Target, a pyridoxamine 5'-phosphate oxidase family protein from Gulosibacter: MELDEARARGLLSGQSLGRLVERIGEITEVFPVNYWSDGHRIVFRTAPGTKLVGTVAAKEIIFEIDEVTEDTAWSVVARCSARVLDKGEEQEYAEQLDLKPLVPTVKQVFVELSVDSLSGRFFNLDDEPEAEPETIA

Starting minibinder: SLHQEITVEDPENGVELTIIVDRTEREITIRLIVLLNNSPVAREVAQDLLEGLRELGEKLSKSPNIEVEINVREEGGVVEIELIIRFR

The predicted pose of the binder on its target:
């Protein structure tokens, strides 16, 4: 059912792969990203490319994570505000985070998403629920 | 925000990229400025950016309420790519 905010933030901080959803006008793009989070912000790195351009251009940014096990399923959706970390102090901080190591040809850019709001849902798959529409997608 | 400017520098590979975003209610303009510096890496970055923006523009153009314009210019060792998204 609905997760309280503290539980949803804890789930956000406990994963490393999510979906970045960027809206530009009526068009929505979805990208998988490896990330770090403390439950209040989300950090990922990206090469200069379409993902970065979409991040700075998007009117709305949504970040989604989920997990399905044998017994449970849950999802968290966060509405976010993005900024690029381009100051040396911020880049040094970001490089110490638990993100997957990369050996890029081109220096990567760090993006920070501030979590403006989030919501979560939890399902116990062992129960026989009535058809709840919010499902494991 | 109405205007954002971001510079990405990789002097070891000779890459300097500036991203300029201008927004209104009906238009987004994204300008990408790549200094080539006789760097094959910088040229690859410019080519990858152009390819990505062309793909984005194609997707956006499928919407009947969106017009997309892409302008590309290379002069004096600088590649400029401009994507203009207009909402009807």
């Amino acid at each position: 059912m609905e997760l309280d905010e503290a539980r949803a933030r804890g789930l956000l901080s406990g994963q490393s792969l999510g979906r970045l959803v960027e809206r530009i006008g009526e068009i929505t793009e979805v990208f998988p990203v490896n990330y770090w989070s403390d439950g209040h912000r989300i950090v990922f790195r990206t090469a200069p490319g379409t993902k970065l351009v979409g991040t700075v251009a998007a009117k709305e940014i949504i970040f989604e994570i989920d997990e399905v096990t044998e017994d449970t399923a849950w999802s968290v959706v966060a509405r976010c505000s993005a900024r690029v970390l381009d100051k040396g102090e911020e880049q040094e901080y970001a490089e110490q985070l638990d993100l997957k190591p990369l050996v890029p040809t081109v220096k990567q850019v760090f993006v920070e998403l501030s979590v403006d709001s989030l919501s979560g849902r939890f399902f116990n798959l062992d129960d026989e629920p009535e058809a709840e529409p919010e499902t494991i997608a | 925000s109405l205007h954002q400017e971001i510079t990405v520098e990789d002097p070891e590979n000779g890459v300097e990229l500036t991203i300029i975003v201008d927004r209104t209610e009906r238009e987004i303009t994204i300008r990408l400025i790549v200094l080539l510096n006789n760097s094959p890496v910088a040229r690859e970055v410019a080519q990858d950016l152009l390819e990505g923006l062309r793909e984005l523009g194609e997707k956006l153009s499928k919407s009947p309420n969106i017009e997309v314009e892409i302008n590309v210019r290379e002069e004096g060792g600088v590649v400029e790519i401009e994507l203009i998204i207009r909402f009807r």

All structures here are modeled, and their implications for binding are estimates that no experiment has tested.

## Round 1

Q: Where does the K59R variant stand relative to the starting design in binding the target?

A: Predicted to be about level, so the start remains the incumbent. On binder helix 1, arginine keeps the salt bridge to target E29 but loses lysine's packing against it. Either positive side chain seems adequate.

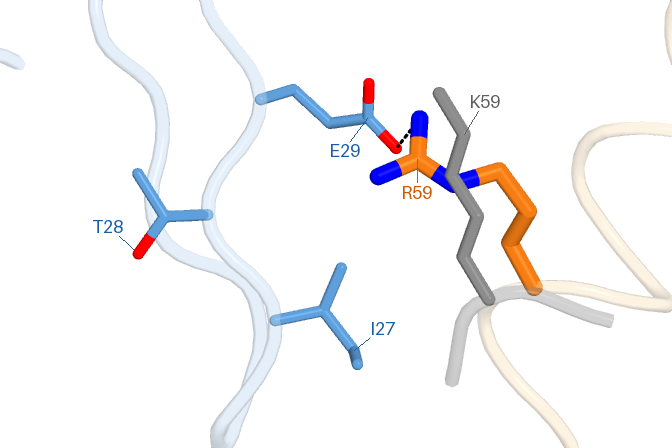
K59R near target I27, T28 and E29, with the old side chain gray, the new one orange and target residues blue. Throughout, dashed lines are the polar contacts of just the one model drawn; the discussion ignores those that don't recur across predictions.

## Round 2

Q: Say we put I6T/R23K into the binder. Gain, loss, or no real change?

A: A predicted gain, making this the incumbent. On strand 1, threonine gives up isoleucine's contact with target V56, stays against V84, and adds packing on D86 and a hydrogen bond to the V84 backbone. Binder T7 also gains backbone hydrogen bonds to target D86 and K87.

On strand 2, lysine keeps arginine's bonds to the target backbone at V56 and A58, losing the one at A57. Better anchoring of strand 1 may explain the gain, but neither substitution is tested alone.

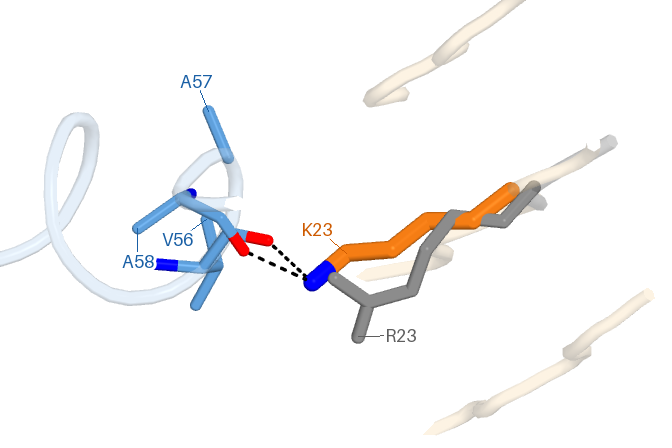
R23K beside target V56, A57 and A58, with the old binder laid onto the new pose.

## Round 3

Q: Does E25W weaken or strengthen association with the target?

A: Neither, in the model, and the incumbent stays. This binder loop residue hydrogen-bonds to target K59 through its backbone, which either amino acid can supply.

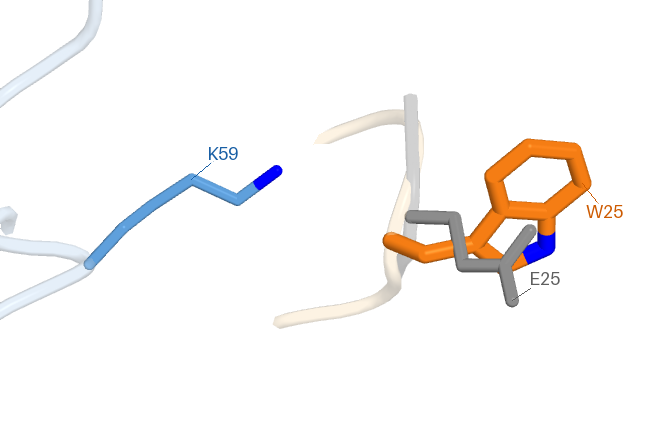
E25W beside target K59.

## Round 4

Q: What does I28Y do to affinity?

A: It raises predicted affinity greatly and joins the incumbent. On strand 3, tyrosine lies against target A57 and K59, as isoleucine does. Its broad ring may cover the alanine methyl and the lysine's hydrocarbon stem better, though the unchanged partners do not explain so large a gain.

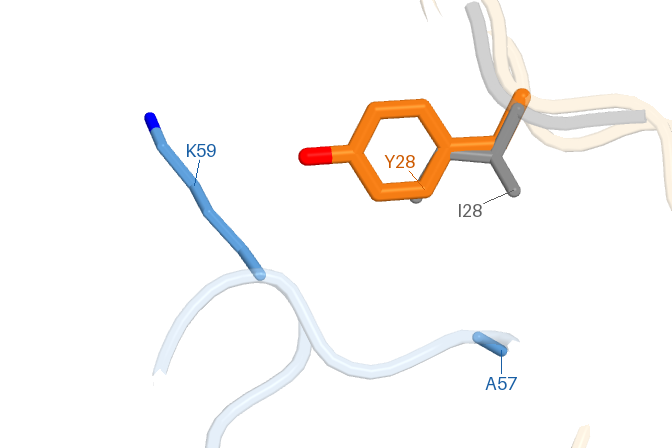
I28Y beside target A57 and K59.

## Round 5

Q: In which direction does Y28Q shift affinity?

A: Downward; predicted affinity drops sharply, so binder Y28 stays. Glutamine keeps no stable contact where the ring meets target A57 and K59. The binder shifts, and its T6 and T7 lose their hydrogen bonds to the target. A flexible polar side chain appears a poor replacement for nonpolar packing here.

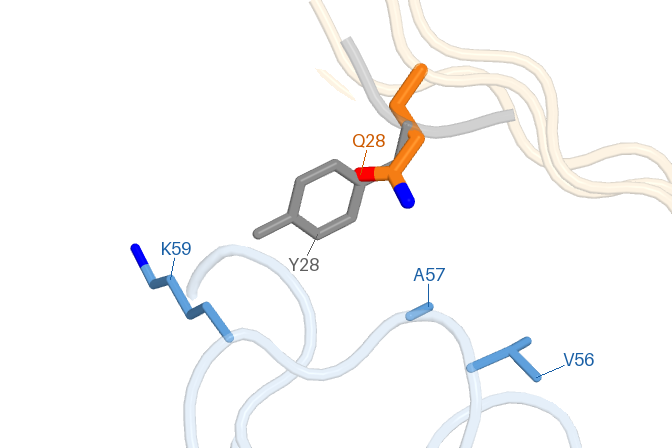
Y28Q near target V56, A57 and K59.

## Round 6

Q: Any binding benefit from L53P/L60A?

A: No predicted benefit or harm, so the incumbent holds. On helix 1, proline preserves leucine's contact with target V53, while alanine loses target I24 and only grazes I27. Binder I85 and F87 pick up target I24, perhaps compensating.

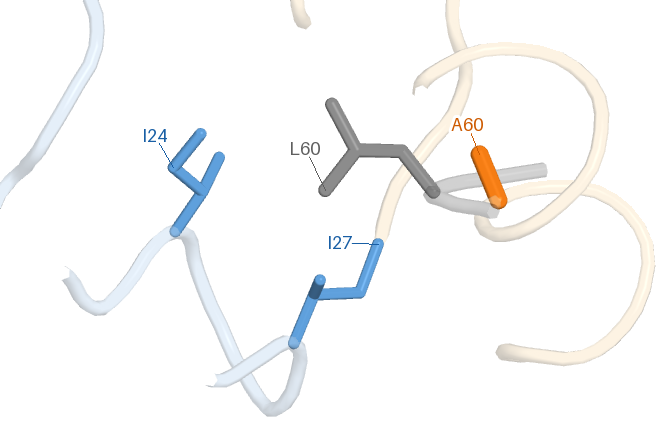
L60A near target I24 and I27.

## Round 7

Q: Where does D10R/I19L stand relative to the incumbent?

A: Far behind in predicted binding, and it is dropped. On strand 1, binder position 10 reverses charge and trades target K107 for P48. On strand 2, isoleucine's packing against target V84 gives way to faint leucine contacts with V56 and V84. The pose shifts too; charge, shape or both could be responsible.

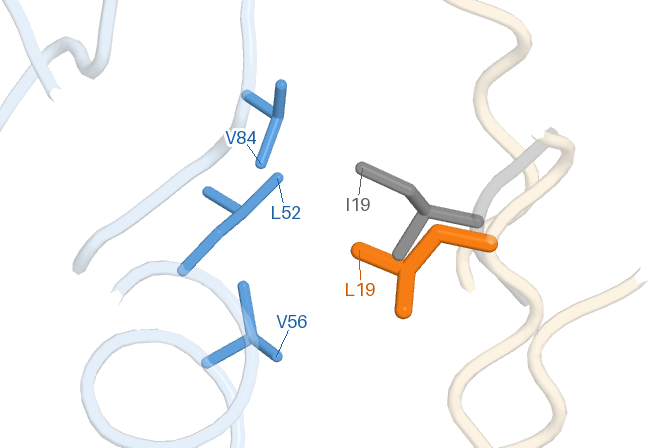
I19L near target L52, V56 and V84.

## Round 8

Q: Suppose the binder carries K23F/L60E. Gain, loss, or no real change?

A: A predicted loss, so neither is kept. Phenylalanine cannot make lysine's hydrogen bonds to the backbone of target V56 and A58, and finds no lasting partner. Glutamate leaves target I24 but touches G25 and I27 and bonds to the E26 backbone. The binder moves, losing strand 1 hydrogen bonds. Removing the lysine is a plausible cause, though it is not isolated.

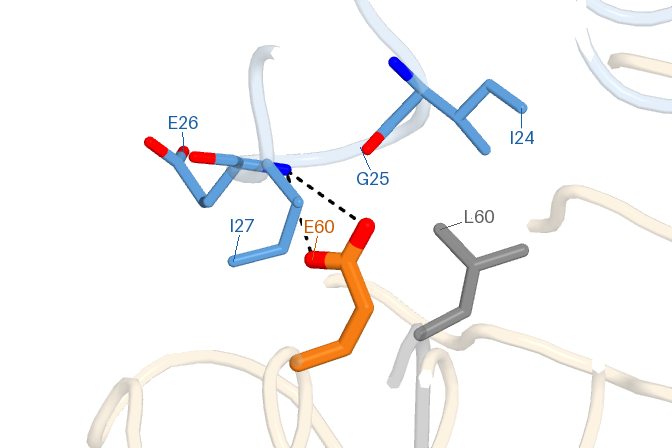
L60E near target I24, G25, E26 and I27.

## Round 9

Q: Does D10Y weaken or strengthen the association?

A: It is predicted to do neither, and binder D10 stays. Tyrosine retains contact with target K107 and adds both packing against Q108 and a hydrogen bond to its backbone. Extra contacts need not improve a design.

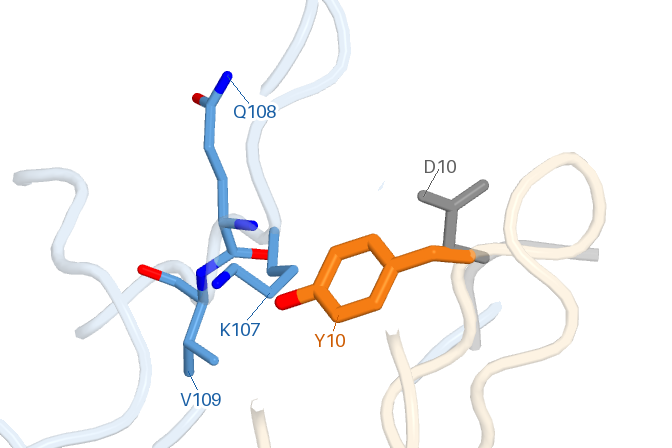
D10Y near target K107, Q108 and V109.

## Round 10

Q: What does I30W do to affinity?

A: It lowers predicted affinity severely and is rejected. Binder I30, on strand 3, rests against target V56 and A57. Tryptophan may be too bulky there, but the variant cannot be placed reliably, so its contacts are unknown.

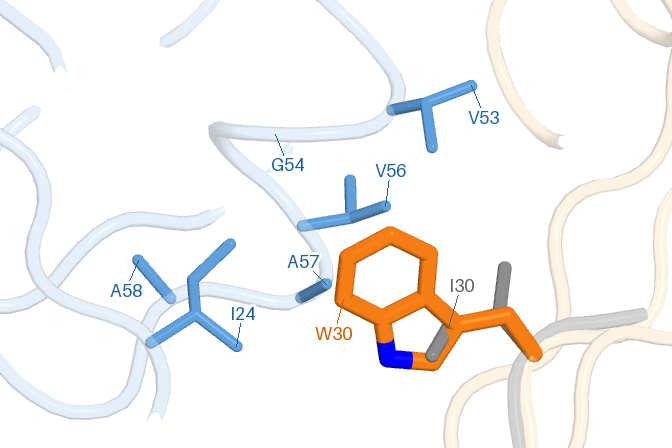
I30W laid onto the earlier design's pose, near target I24, V53, V56 and A57.

## Round 11

Q: Which way does L53V move affinity?

A: Upward; predicted affinity rises, and this becomes the incumbent. The binder's smaller valine still meets target V53, and binder F87 gains contact with target I24. Helix 1 may settle more comfortably, but that same new contact appears in round 6 without benefit, so the contacts leave the gain partly unexplained.

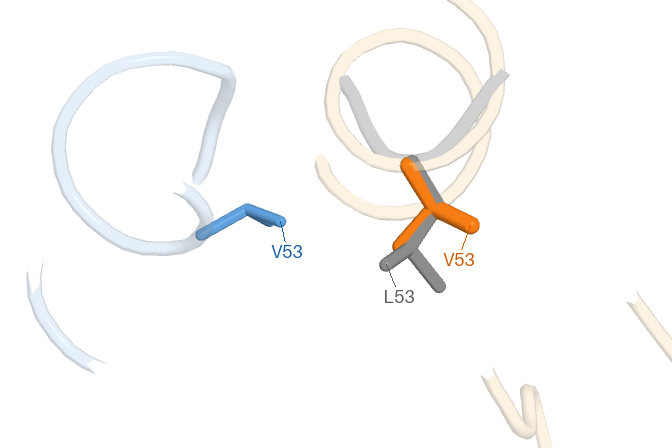
Binder substitution L53V beside target V53.

## Round 12

Q: Any binding benefit from I19N?

A: None. It is a large predicted liability, and binder I19 stays. Asparagine only brushes target V56 and V84, where isoleucine packs against V84, and binder T6 and E9 lose hydrogen bonds to target V84 and Q91. This nonpolar patch seems to suit a hydrophobic side chain, and round 7 hints that shape matters too.

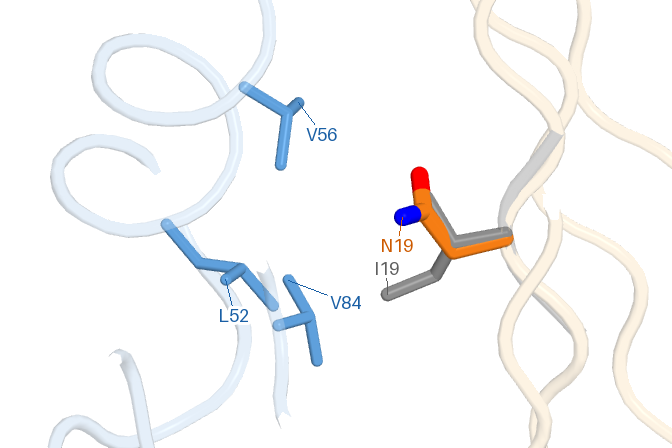
I19N near target L52, V56 and V84.

## Round 13

Q: How does T6S/L32F compare with the incumbent?

A: It is ahead in predicted binding, and both substitutions carry forward. Serine keeps threonine's packing and hydrogen bond at target V84 but loses contact with D86. On strand 3, leucine hardly reaches target V53, whereas phenylalanine lies against V53 and V56. Binder Q4 also gains a bond to the backbone of target A82, and binder Y28 reaches target I24. Fuller hydrophobic packing may be the reason, though the two substitutions cannot be separated.

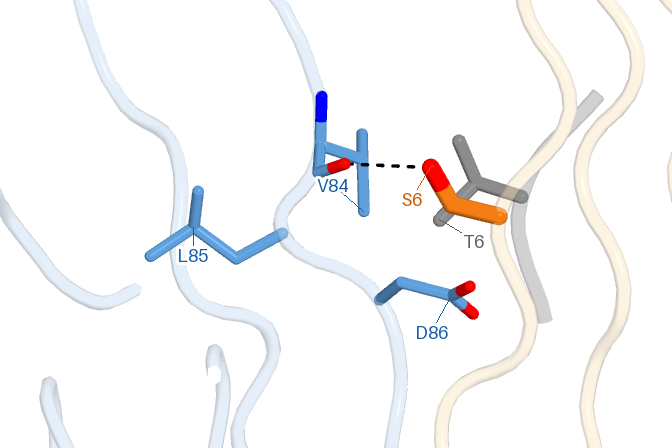
T6S beside target V84, L85 and D86.

## Round 14

Q: Say we introduce V41Y. Gain, loss, or no real change?

A: No real change is predicted, and the incumbent stands. Valine on helix 1 touches target K107, while tyrosine has no consistent partner, suggesting that this contact contributes little.

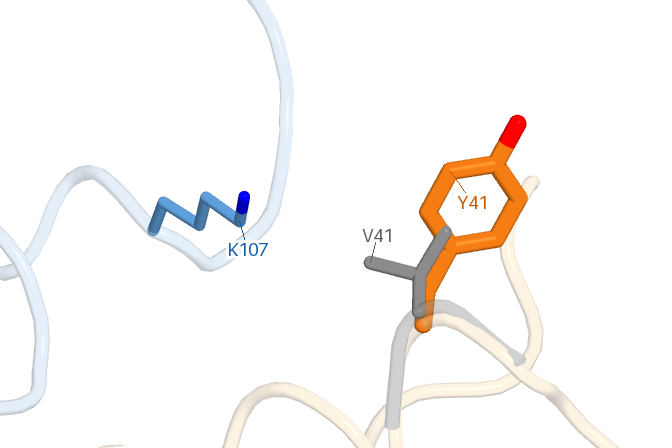
V41Y near target K107.

## Round 15

Q: Does L49M weaken or strengthen the association?

A: Neither, by prediction, so binder L49 remains. On helix 1, methionine keeps the contact with target P48 and also reaches L52. The two similarly sized hydrophobic residues seem interchangeable here.

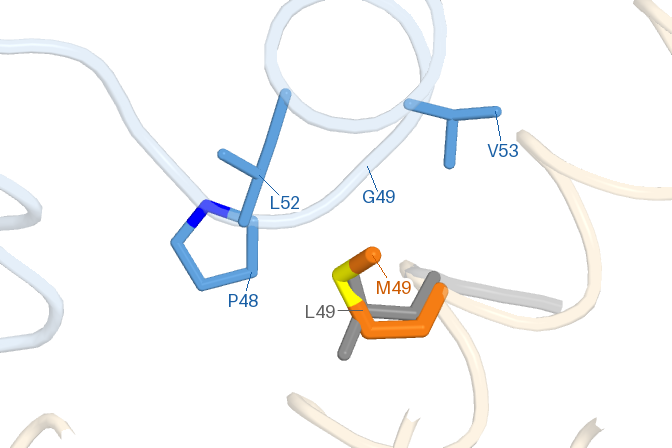
L49M near target P48, G49, L52 and V53.

## Round 16

Q: What does D48T do to affinity?

A: Nothing meaningful; predicted affinity holds steady, and the incumbent is retained. Threonine on helix 1 loses aspartate's salt bridge to target K107 and only skims P48 and G49. Binder D10 gains a hydrogen bond to the target K107 backbone, which may offset the loss.

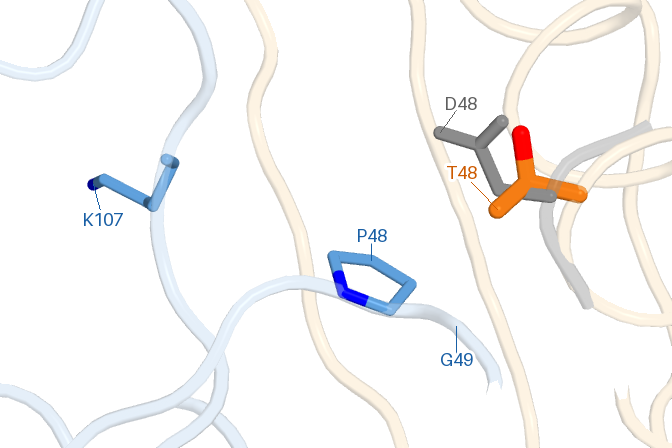
D48T near target P48, G49 and K107.

## What the target favors

The best design carries I6S/R23K/I28Y/L32F/L53V and is predicted to bind far better than the start, with a confidently modeled interface.

Its sequence: SLHQESTVEDPENGVELTIIVDKTEREYTIRFIVLLNNSPVAREVAQDLLEGVRELGEKLSKSPNIEVEINVREEGGVVEIELIIRFR

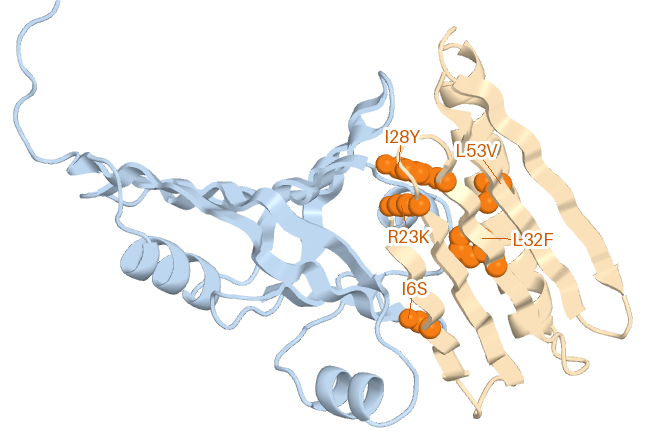
The whole final complex, with the target pale blue, the binder pale orange and side chains that differ from the start as orange spheres.

The predictions favor closely fitted hydrophobic packing over target V53, V56, A57 and V84. On the binder, that means tyrosine at 28, isoleucine at 19 and 30, and a compact valine at 53. They also favor hydrogen bonds to the target backbone, from a small hydroxyl side chain at binder position 6, the main chain at 7 and lysine at 23. Phenylalanine at 32 extends the packing, although its support, like that for the choices at 6 and 23, comes only from paired substitutions.

The models argue against polar amides at binder positions 19 and 28, tryptophan's bulk at 30, and the pairs D10R/I19L and K23F/L60E. The single substitutions tried at binder positions 10, 25, 41, 48, 49 and 59 leave predicted binding about the same, so these look like places with room to vary.